The binder covers a patch of a YolD-like protein from Cytophagales, made up of short strands, neighbouring loops and the sides of helices. The binder is a nanobody (VHH), and residues are numbered sequentially along each chain. All structures and binding effects described here are computed; none has been measured.

Target sequence: MKTVEKIEKEQIKQLKFCRKEVLADKDARKKRDFDLMRAQALGNLLKNKVSITFETADEKVYQVQTTIWAVGSEFVCLKSDISIPINSIIEIE

Starting binder: QVQLQESGGGLVQAGGSLRLSCAASGSTFPIEAMGWYRQAPGKQREFVAISLTKRTFYAGSVKGRFTISRDNAKNTVYLQMNSLEPEDTAVYYCNVRTDDVNYWGQGTQVTVSA

The two are predicted to dock like this:
Amino acid sequence: MKTVEKIEKEQIKQLKFCRKEVLADKDARKKRDFDLMRAQALGNLLKNKVSITFETADEKVYQVQTTIWAVGSEFVCLKSDISIPINSIIEIE
Amino acid sequence: QVQLQESGGGLVQAGGSLRLSCAASGSTFPIEAMGWYRQAPGKQREFVAISLTKRTFYAGSVKGRFTISRDNAKNTVYLQMNSLEPEDTAVYYCNVRTDDVNYWGQGTQVTVSA
Repeated sequence: MKTVEKIEKEQIKQLKFCRKEVLADKDARKKRDFDLMRAQALGNLLKNKVSITFETADEKVYQVQTTIWAVGSEFVCLKSDISIPINSIIEIE
Repeated sequence: QVQLQESGGGLVQAGGSLRLSCAASGSTFPIEAMGWYRQAPGKQREFVAISLTKRTFYAGSVKGRFTISRDNAKNTVYLQMNSLEPEDTAVYYCNVRTDDVNYWGQGTQVTVSA
């Protein structure tokens, strides 16, 4: 059981990430990839915010509500100088 | 509001190069990001590249072939597209973000023939 802390996207700059993959289940990884691509399309066209749940290097879990600017090969861009490694993302709603 | 002027599209043979430009004007707020997206017929608009204040990001499909650059004095973003493939054929859209507001250009057609 992990406590989810809600934060503002500007606080993400202070967080540390590691490169470990937080989802063990391959079907969960495929769903995450699908949800990210859908969120990028909707955010770019409709300006919808999504809820992103992610884990930092110290294994704390955070949630942010924001738009997704871009989904790169390894990172999700939320704003200038604010990104989250895809491998750290647990869920997008 | 922000006006976007795109240029540089056209027809090119596979293996060729094109350079897209997009100039932004009319912004009363700092431009936070300038980037490029593309849409092929029957597909969703997809991310190509984005230039932020300190970082750039590329879609995996274009990394190593495309280079985004920016001239902040002119509020202009460029996309150098090298080693073009027929799969790069799409309408390319300039995207500019200010104060969390999203602005889109009208698009420029890029067609890559075999």

At the start, binder residues from all three CDRs surround target W69. CDR2 also reaches target F75, C77, S80, D81 and S83, while CDR3 and the framework meet target N44. Each design is made from the running best and compared with it.

The first design, L52K, replaces a CDR2 leucine that rests against target W69, C77 and S80. If this swap were made, binding would probably be compromised. No reliable bound arrangement emerges, possibly because lysine brings a charge into a largely nonpolar contact. The starting binder remains the running best.

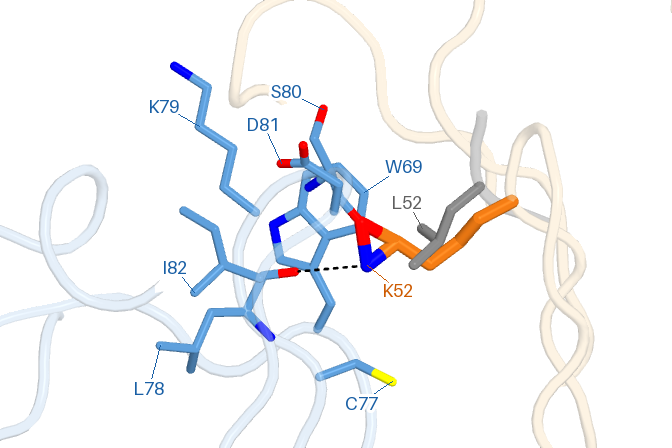
L52K near target W69, C77 and S80, with the old side chain in gray, the new one in orange and target residues in blue. In every panel, a dashed line is a polar contact in that particular model; the text goes by what most predictions agree on, which may be fewer bonds.

L52F puts an aromatic ring in place of the same leucine. This form is predicted to perform on a par with the running best and is not kept. The ring touches target W69 and C77 and trades S80 for D81, while binder R45 leaves target L45. A larger nonpolar group seems tolerated without adding anything.

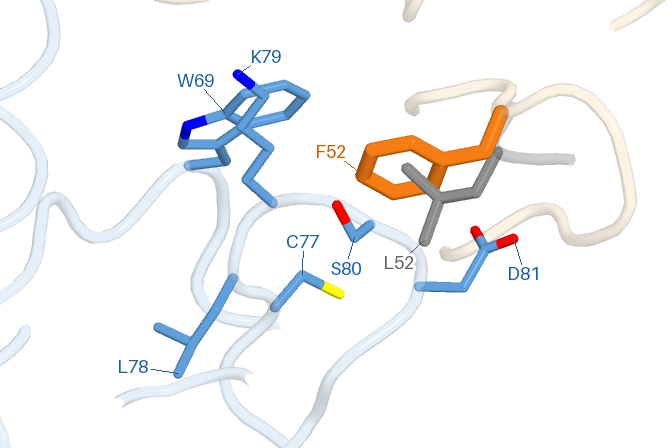
L52F with target W69, C77, S80 and D81.

A33V/N102F alters a CDR1 alanine touching target W69 and a CDR3 asparagine hydrogen-bonded to the backbone of target N44. Predicted binding, given this pair, drops, and the design is discarded. The complex cannot be modelled with confidence. Valine may crowd the tryptophan, and phenylalanine cannot make the asparagine's hydrogen bond, but the effects are not separated.

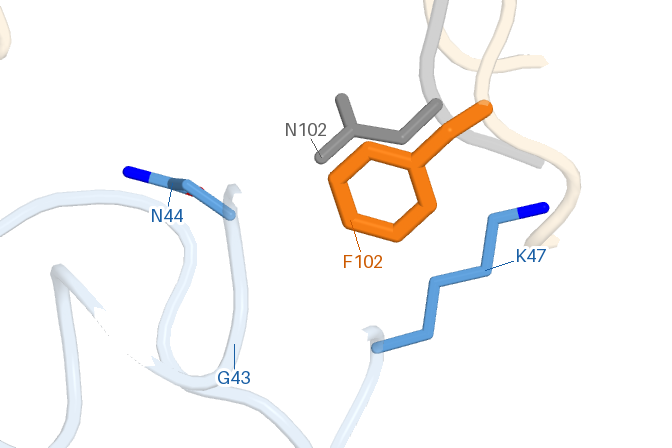
N102F with target G43, N44 and K47.

L52M returns to the leucine beside target W69, C77 and S80. In silico, the swap should raise affinity, and it becomes the running best. Methionine contacts target W69, K79 and D81, and the backbone of binder T53 and K54 gains hydrogen bonds to D81, although binder W104 loses its bond to target N44. A flexible, uncharged chain may let CDR2 settle against the target loop better than leucine or phenylalanine does.

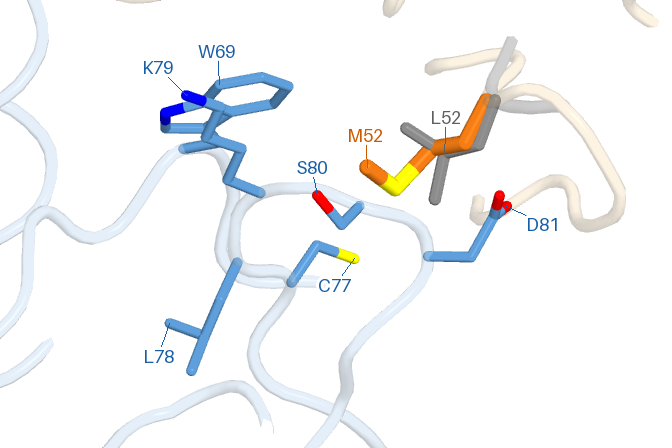
L52M with target W69, K79 and D81.

K54R changes a CDR2 lysine that lies against target D81 and bonds to it through its own backbone. As far as predicted binding goes, the swap is neutral, and lysine stays. Arginine keeps both interactions but approaches the like charge of target K13. The backbone may matter more here than the side chain.

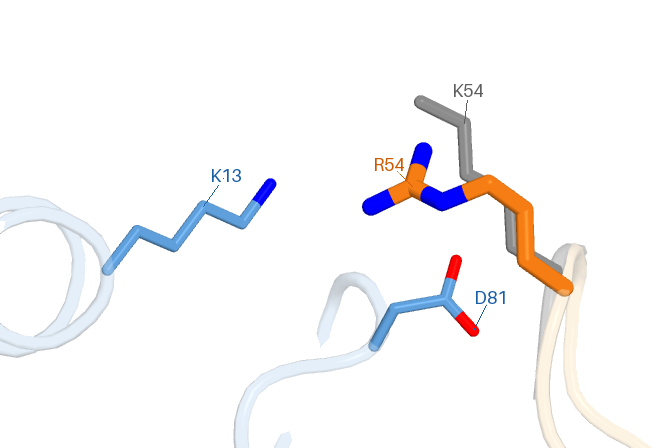
K54R with target K13 and D81.

E32W/D100N replaces a CDR1 glutamate, which touches target W69 and forms a salt bridge with target K79, and a CDR3 aspartate whose backbone bonds to target K47. The variant is predicted to lose affinity and is set aside. Binder N100 retains the backbone bond, whereas W32 finds no lasting contact. The missing salt bridge is a plausible cause, though both swaps remove negative charge near target lysines.

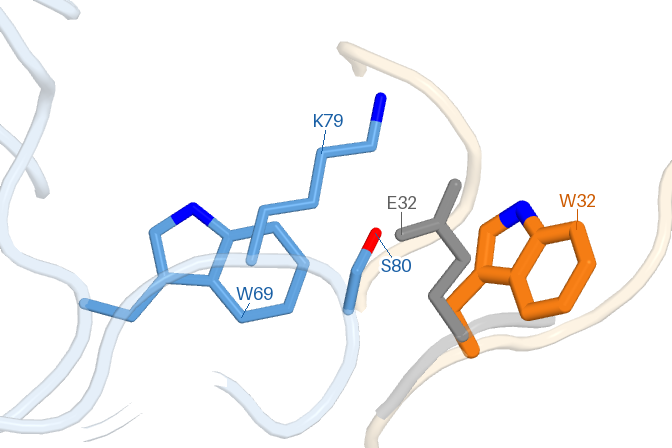
E32W with target W69, K79 and S80.

A33G/R55K trims the alanine against target W69 and changes a CDR2 arginine that hydrogen-bonds to target D81 and S83. With these swaps, binding would probably be improved, and both are carried forward. Binder G33 makes no persistent contact, while K55 keeps the arginine's bonds and adds one to the backbone of target D81. Binder E32 now bonds to the target S80 backbone, and M52 moves from target K79 to C77. The smaller residues may allow a closer fit, but neither can be credited alone.

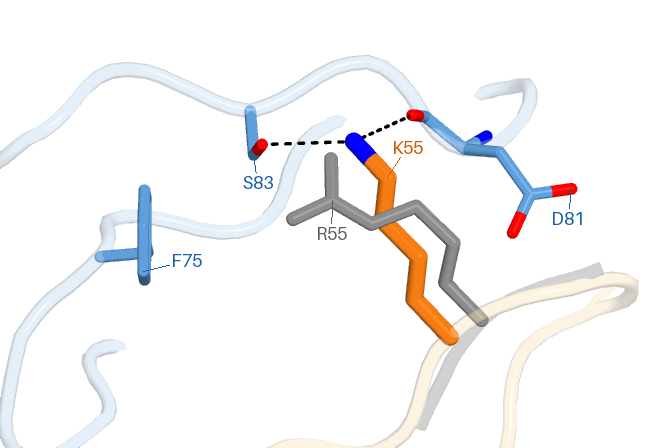
R55K with target F75, D81 and S83.

R97P replaces a CDR3 arginine that leans on target W69 and hydrogen-bonds to its backbone and to target N44. This form is computed to perform better than the running best and takes its place. Proline gives up those bonds but still touches W69. Binder T98 gains a backbone bond to target K47, and D99 gains a salt bridge with target K9 and a hydrogen bond to W69. The compact, rigid residue probably reshapes CDR3 so that its neighbours reach the target.

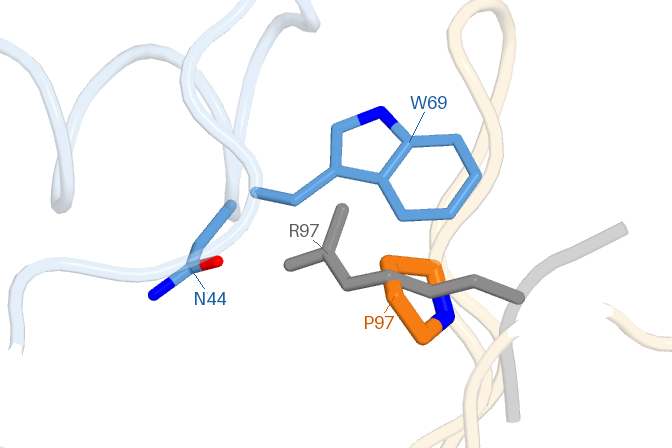
R97P with target N44 and W69.

P97F exchanges that proline, resting on target W69, for phenylalanine. Modelled binding drops sharply, so proline stays. The ring still meets W69, but the binder shifts: its Y37, K55 and Y58 lose contacts with target N44, S83 and S73, respectively. A new salt bridge from binder D100 to target K79 does not compensate. The bulky ring may displace the binder, or CDR3 may need proline's constraint.

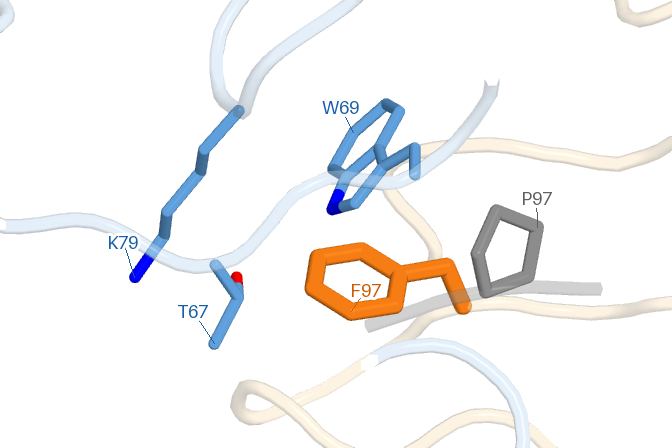
P97F with target T67, W69 and K79.

F57V/N102Q changes a CDR2 phenylalanine lying across target F75, C77 and S83, and the asparagine that now bonds to the backbone of target G43 and N44 and touches K47. In silico, the pair should greatly lower affinity, and it is not retained. Valine reaches only target A70, glutamine touches N44 without the hydrogen bonds, and backbone bonds from CDR2 to target D81 are lost. Either swap could be responsible.

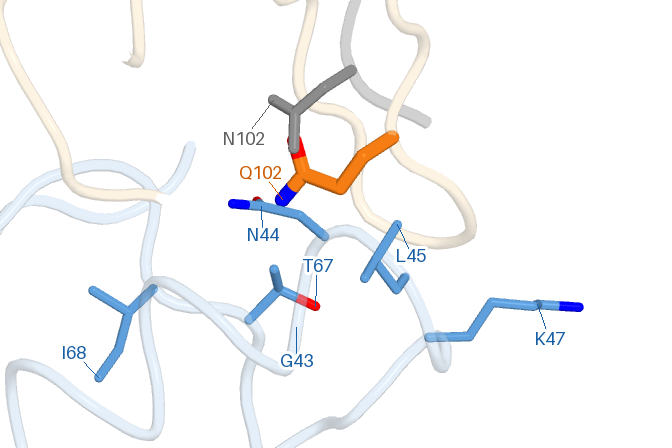
N102Q with target G43, N44 and K47.

T53S/D99V alters a threonine whose backbone bonds to target D81 and the aspartate that engages target K9 and W69. For predicted binding, the pair is strongly detrimental and is rejected. No dependable complex is obtained. Valine can form neither the salt bridge nor the side-chain hydrogen bond, a likely cost, although serine may contribute.

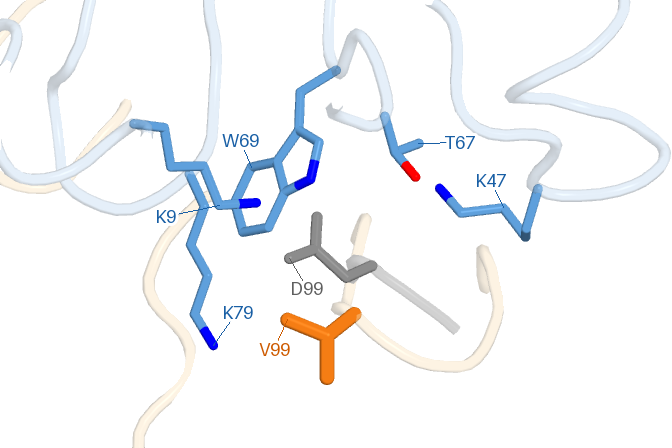
D99V laid onto the earlier design's pose, with target K9, K47 and W69.

E32I/D100Y replaces the glutamate contacting target W69, K79 and S80, and an aspartate that now only grazes target K47. The variant is expected to lose much affinity and goes no further. Isoleucine keeps only the W69 contact, tyrosine merely brushes target G43 and K47, and binder M52 leaves target C77. As with E32W/D100N, both acidic groups are removed, so the loss cannot be assigned to one.

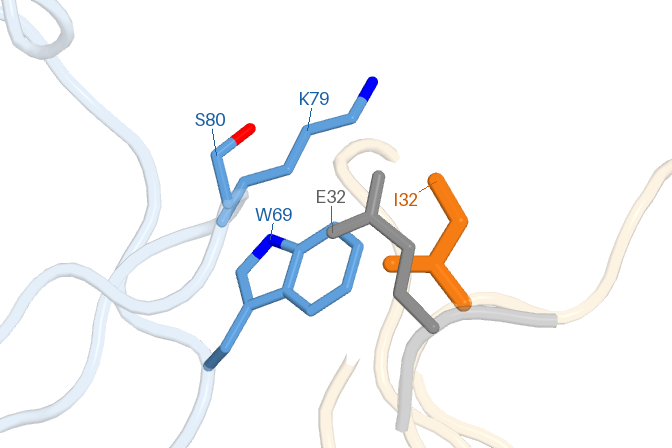
E32I with target W69, K79 and S80.

N102D puts a charge on the asparagine that bonds to the target G43 and N44 backbone and touches K47. If it were made, binding would probably be little changed, and asparagine is retained. Aspartate loses those hydrogen bonds but forms a salt bridge with target K47, apparently an even trade.

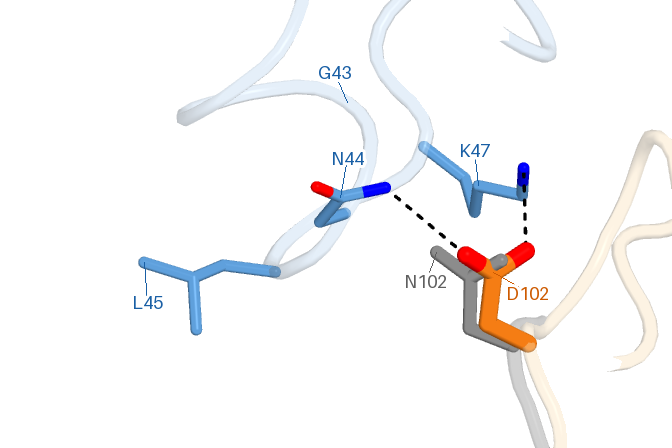
N102D with target G43, N44 and K47.

M52Y replaces the methionine set against target W69, C77 and D81. This form is predicted to perform far worse than the running best and is discarded. Its placement on the target is uncertain. Because phenylalanine was tolerated earlier, ring size alone is an incomplete explanation; the hydroxyl may fit poorly, or the intervening swaps may have left less room.

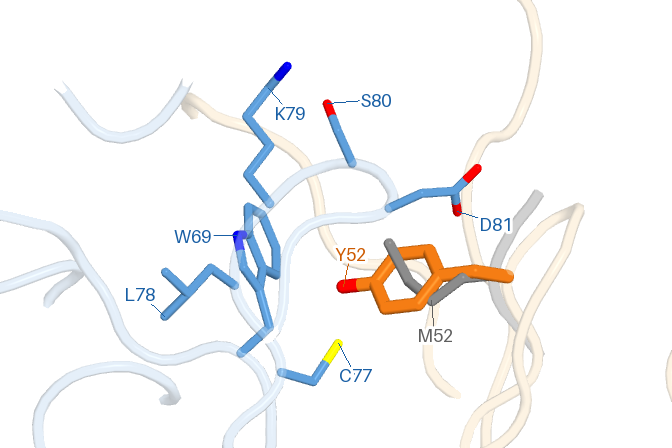
M52Y with target W69, C77 and D81.

I50Y/F57Q changes a CDR2 isoleucine in slight contact with target A70 and C77, and the phenylalanine over target F75, C77 and S83. Computed binding falls steeply, and neither swap is kept. Tyrosine sits more fully against A70 and C77, and glutamine still touches F75 and C77, but binder F47 and Y37 leave target A70 and N44. Crowding by tyrosine or poorer nonpolar contact by glutamine could account for this.

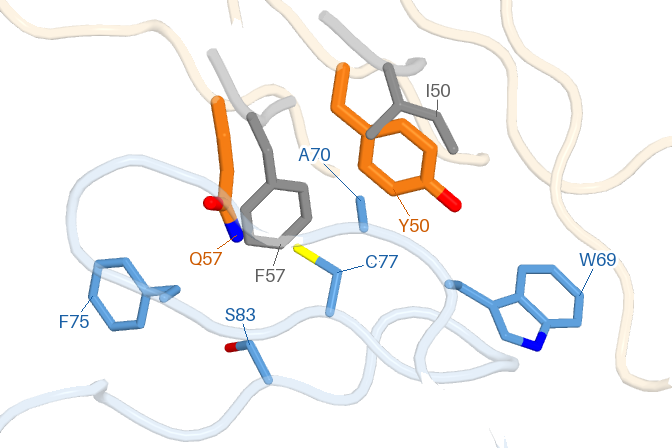
I50Y/F57Q with target A70, F75, C77 and S83.

F57W enlarges only the ring over target F75, C77 and S83. In silico, it should lower affinity markedly, so phenylalanine stays. Tryptophan touches the same residues, yet binder Y37 leaves target N44, and binder T53 and K55 lose backbone-mediated bonds to target D81, though T53 gains a side-chain bond there. The larger ring may push neighbouring contacts out of register.

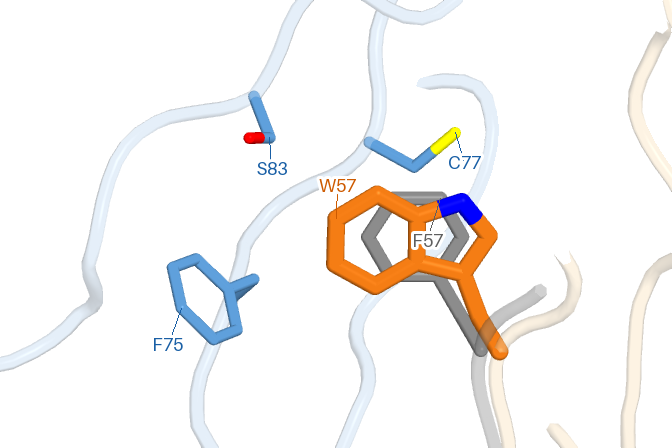
F57W with target F75, C77 and S83.

F57V/Y58R shrinks the same phenylalanine and replaces a tyrosine whose backbone pairs with that of target S73. As far as modelled binding goes, the pair is highly detrimental and is dropped. Valine touches only target C77, arginine makes no stable contact, and binder Y37 and F47 lose target Q40 and V71. Valine probably covers too little surface, although it is never tested alone.

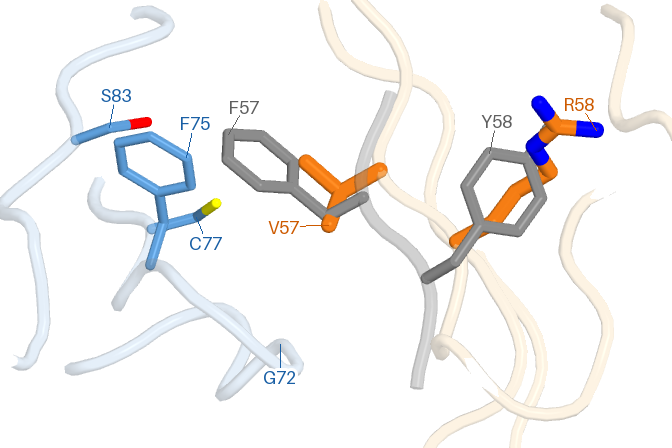
F57V/Y58R with target G72, F75, C77 and S83.

I50V/D99Y shortens the isoleucine near target A70 and C77 and replaces the aspartate bonded to target K9 and W69. The variant is predicted to lose affinity heavily and is not adopted. No credible binding mode is found. As with D99V, loss of the carboxylate is a reasonable suspect, but the accompanying swap leaves this unproven.

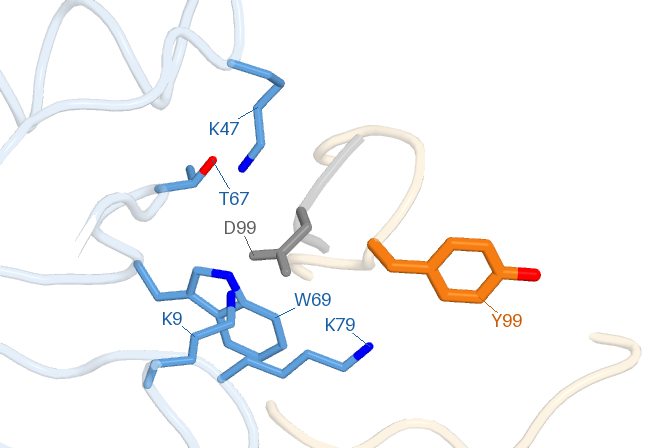
D99Y laid onto the earlier design's pose, with target K9, K47 and W69.

K54G removes the lysine side chain lying against target D81. With this swap, binding would probably be about the same, and the running best stands. Glycine preserves the backbone bond to D81, while binder T53 gains a bond to that residue and K55 loses one. Together with K54R, this suggests that position 54 contributes mainly through its backbone.

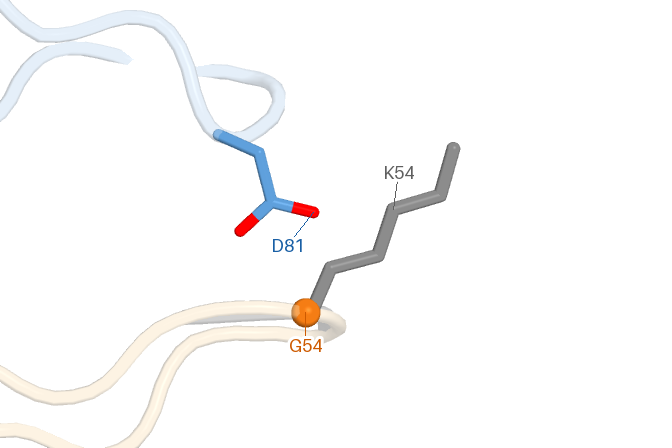
K54G with target D81.

The best design overall is A33G/L52M/R55K/R97P. It is predicted to bind far better than the starting binder, with moderate confidence in the modelled interface.

Final binder: QVQLQESGGGLVQAGGSLRLSCAASGSTFPIEGMGWYRQAPGKQREFVAISMTKKTFYAGSVKGRFTISRDNAKNTVYLQMNSLEPEDTAVYYCNVPTDDVNYWGQGTQVTVSA

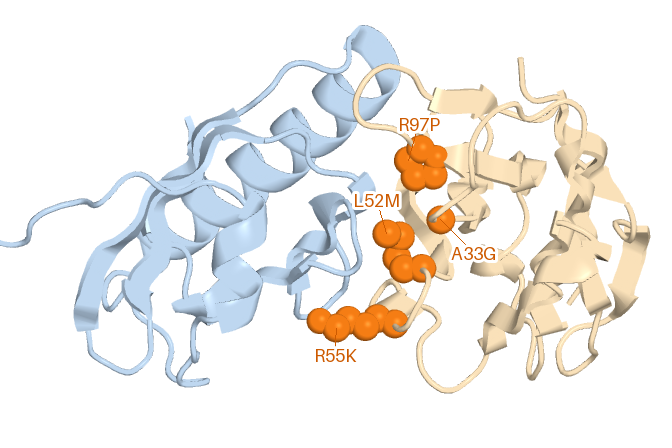
The final complex, with the target in pale blue, the binder in pale orange and side chains that differ from the start as orange spheres.

For this target, the predictions favor close, uncharged contacts around W69 and the F75/C77 surface. On the binder, that means flexible methionine at 52, compact proline at 97 and phenylalanine at 57. Lysine or tyrosine at 52, phenylalanine at 97 and tryptophan at 57 are best avoided, and every pair that puts a smaller residue at 57 also fares badly. Binder Y37, F47 and W104, never swapped, cover target Q40, N44 and A70 to G72.

Around this core, the predictions favor polar partners. Target D81 takes hydrogen bonds from the binder backbone at 53 to 55, with the side chain at 54 fairly free to vary. Binder K55 adds a bond to target S83 and is favored together with G33. Position 102 accepts asparagine or aspartate, which engage the target G43/N44 backbone or K47, respectively. Acidic residues at binder 32 and 99, facing target K79 and K9, appear worth keeping, though that evidence comes only from paired swaps. Added bulk that displaces this network is disfavored, even when the new side chain itself still touches the target.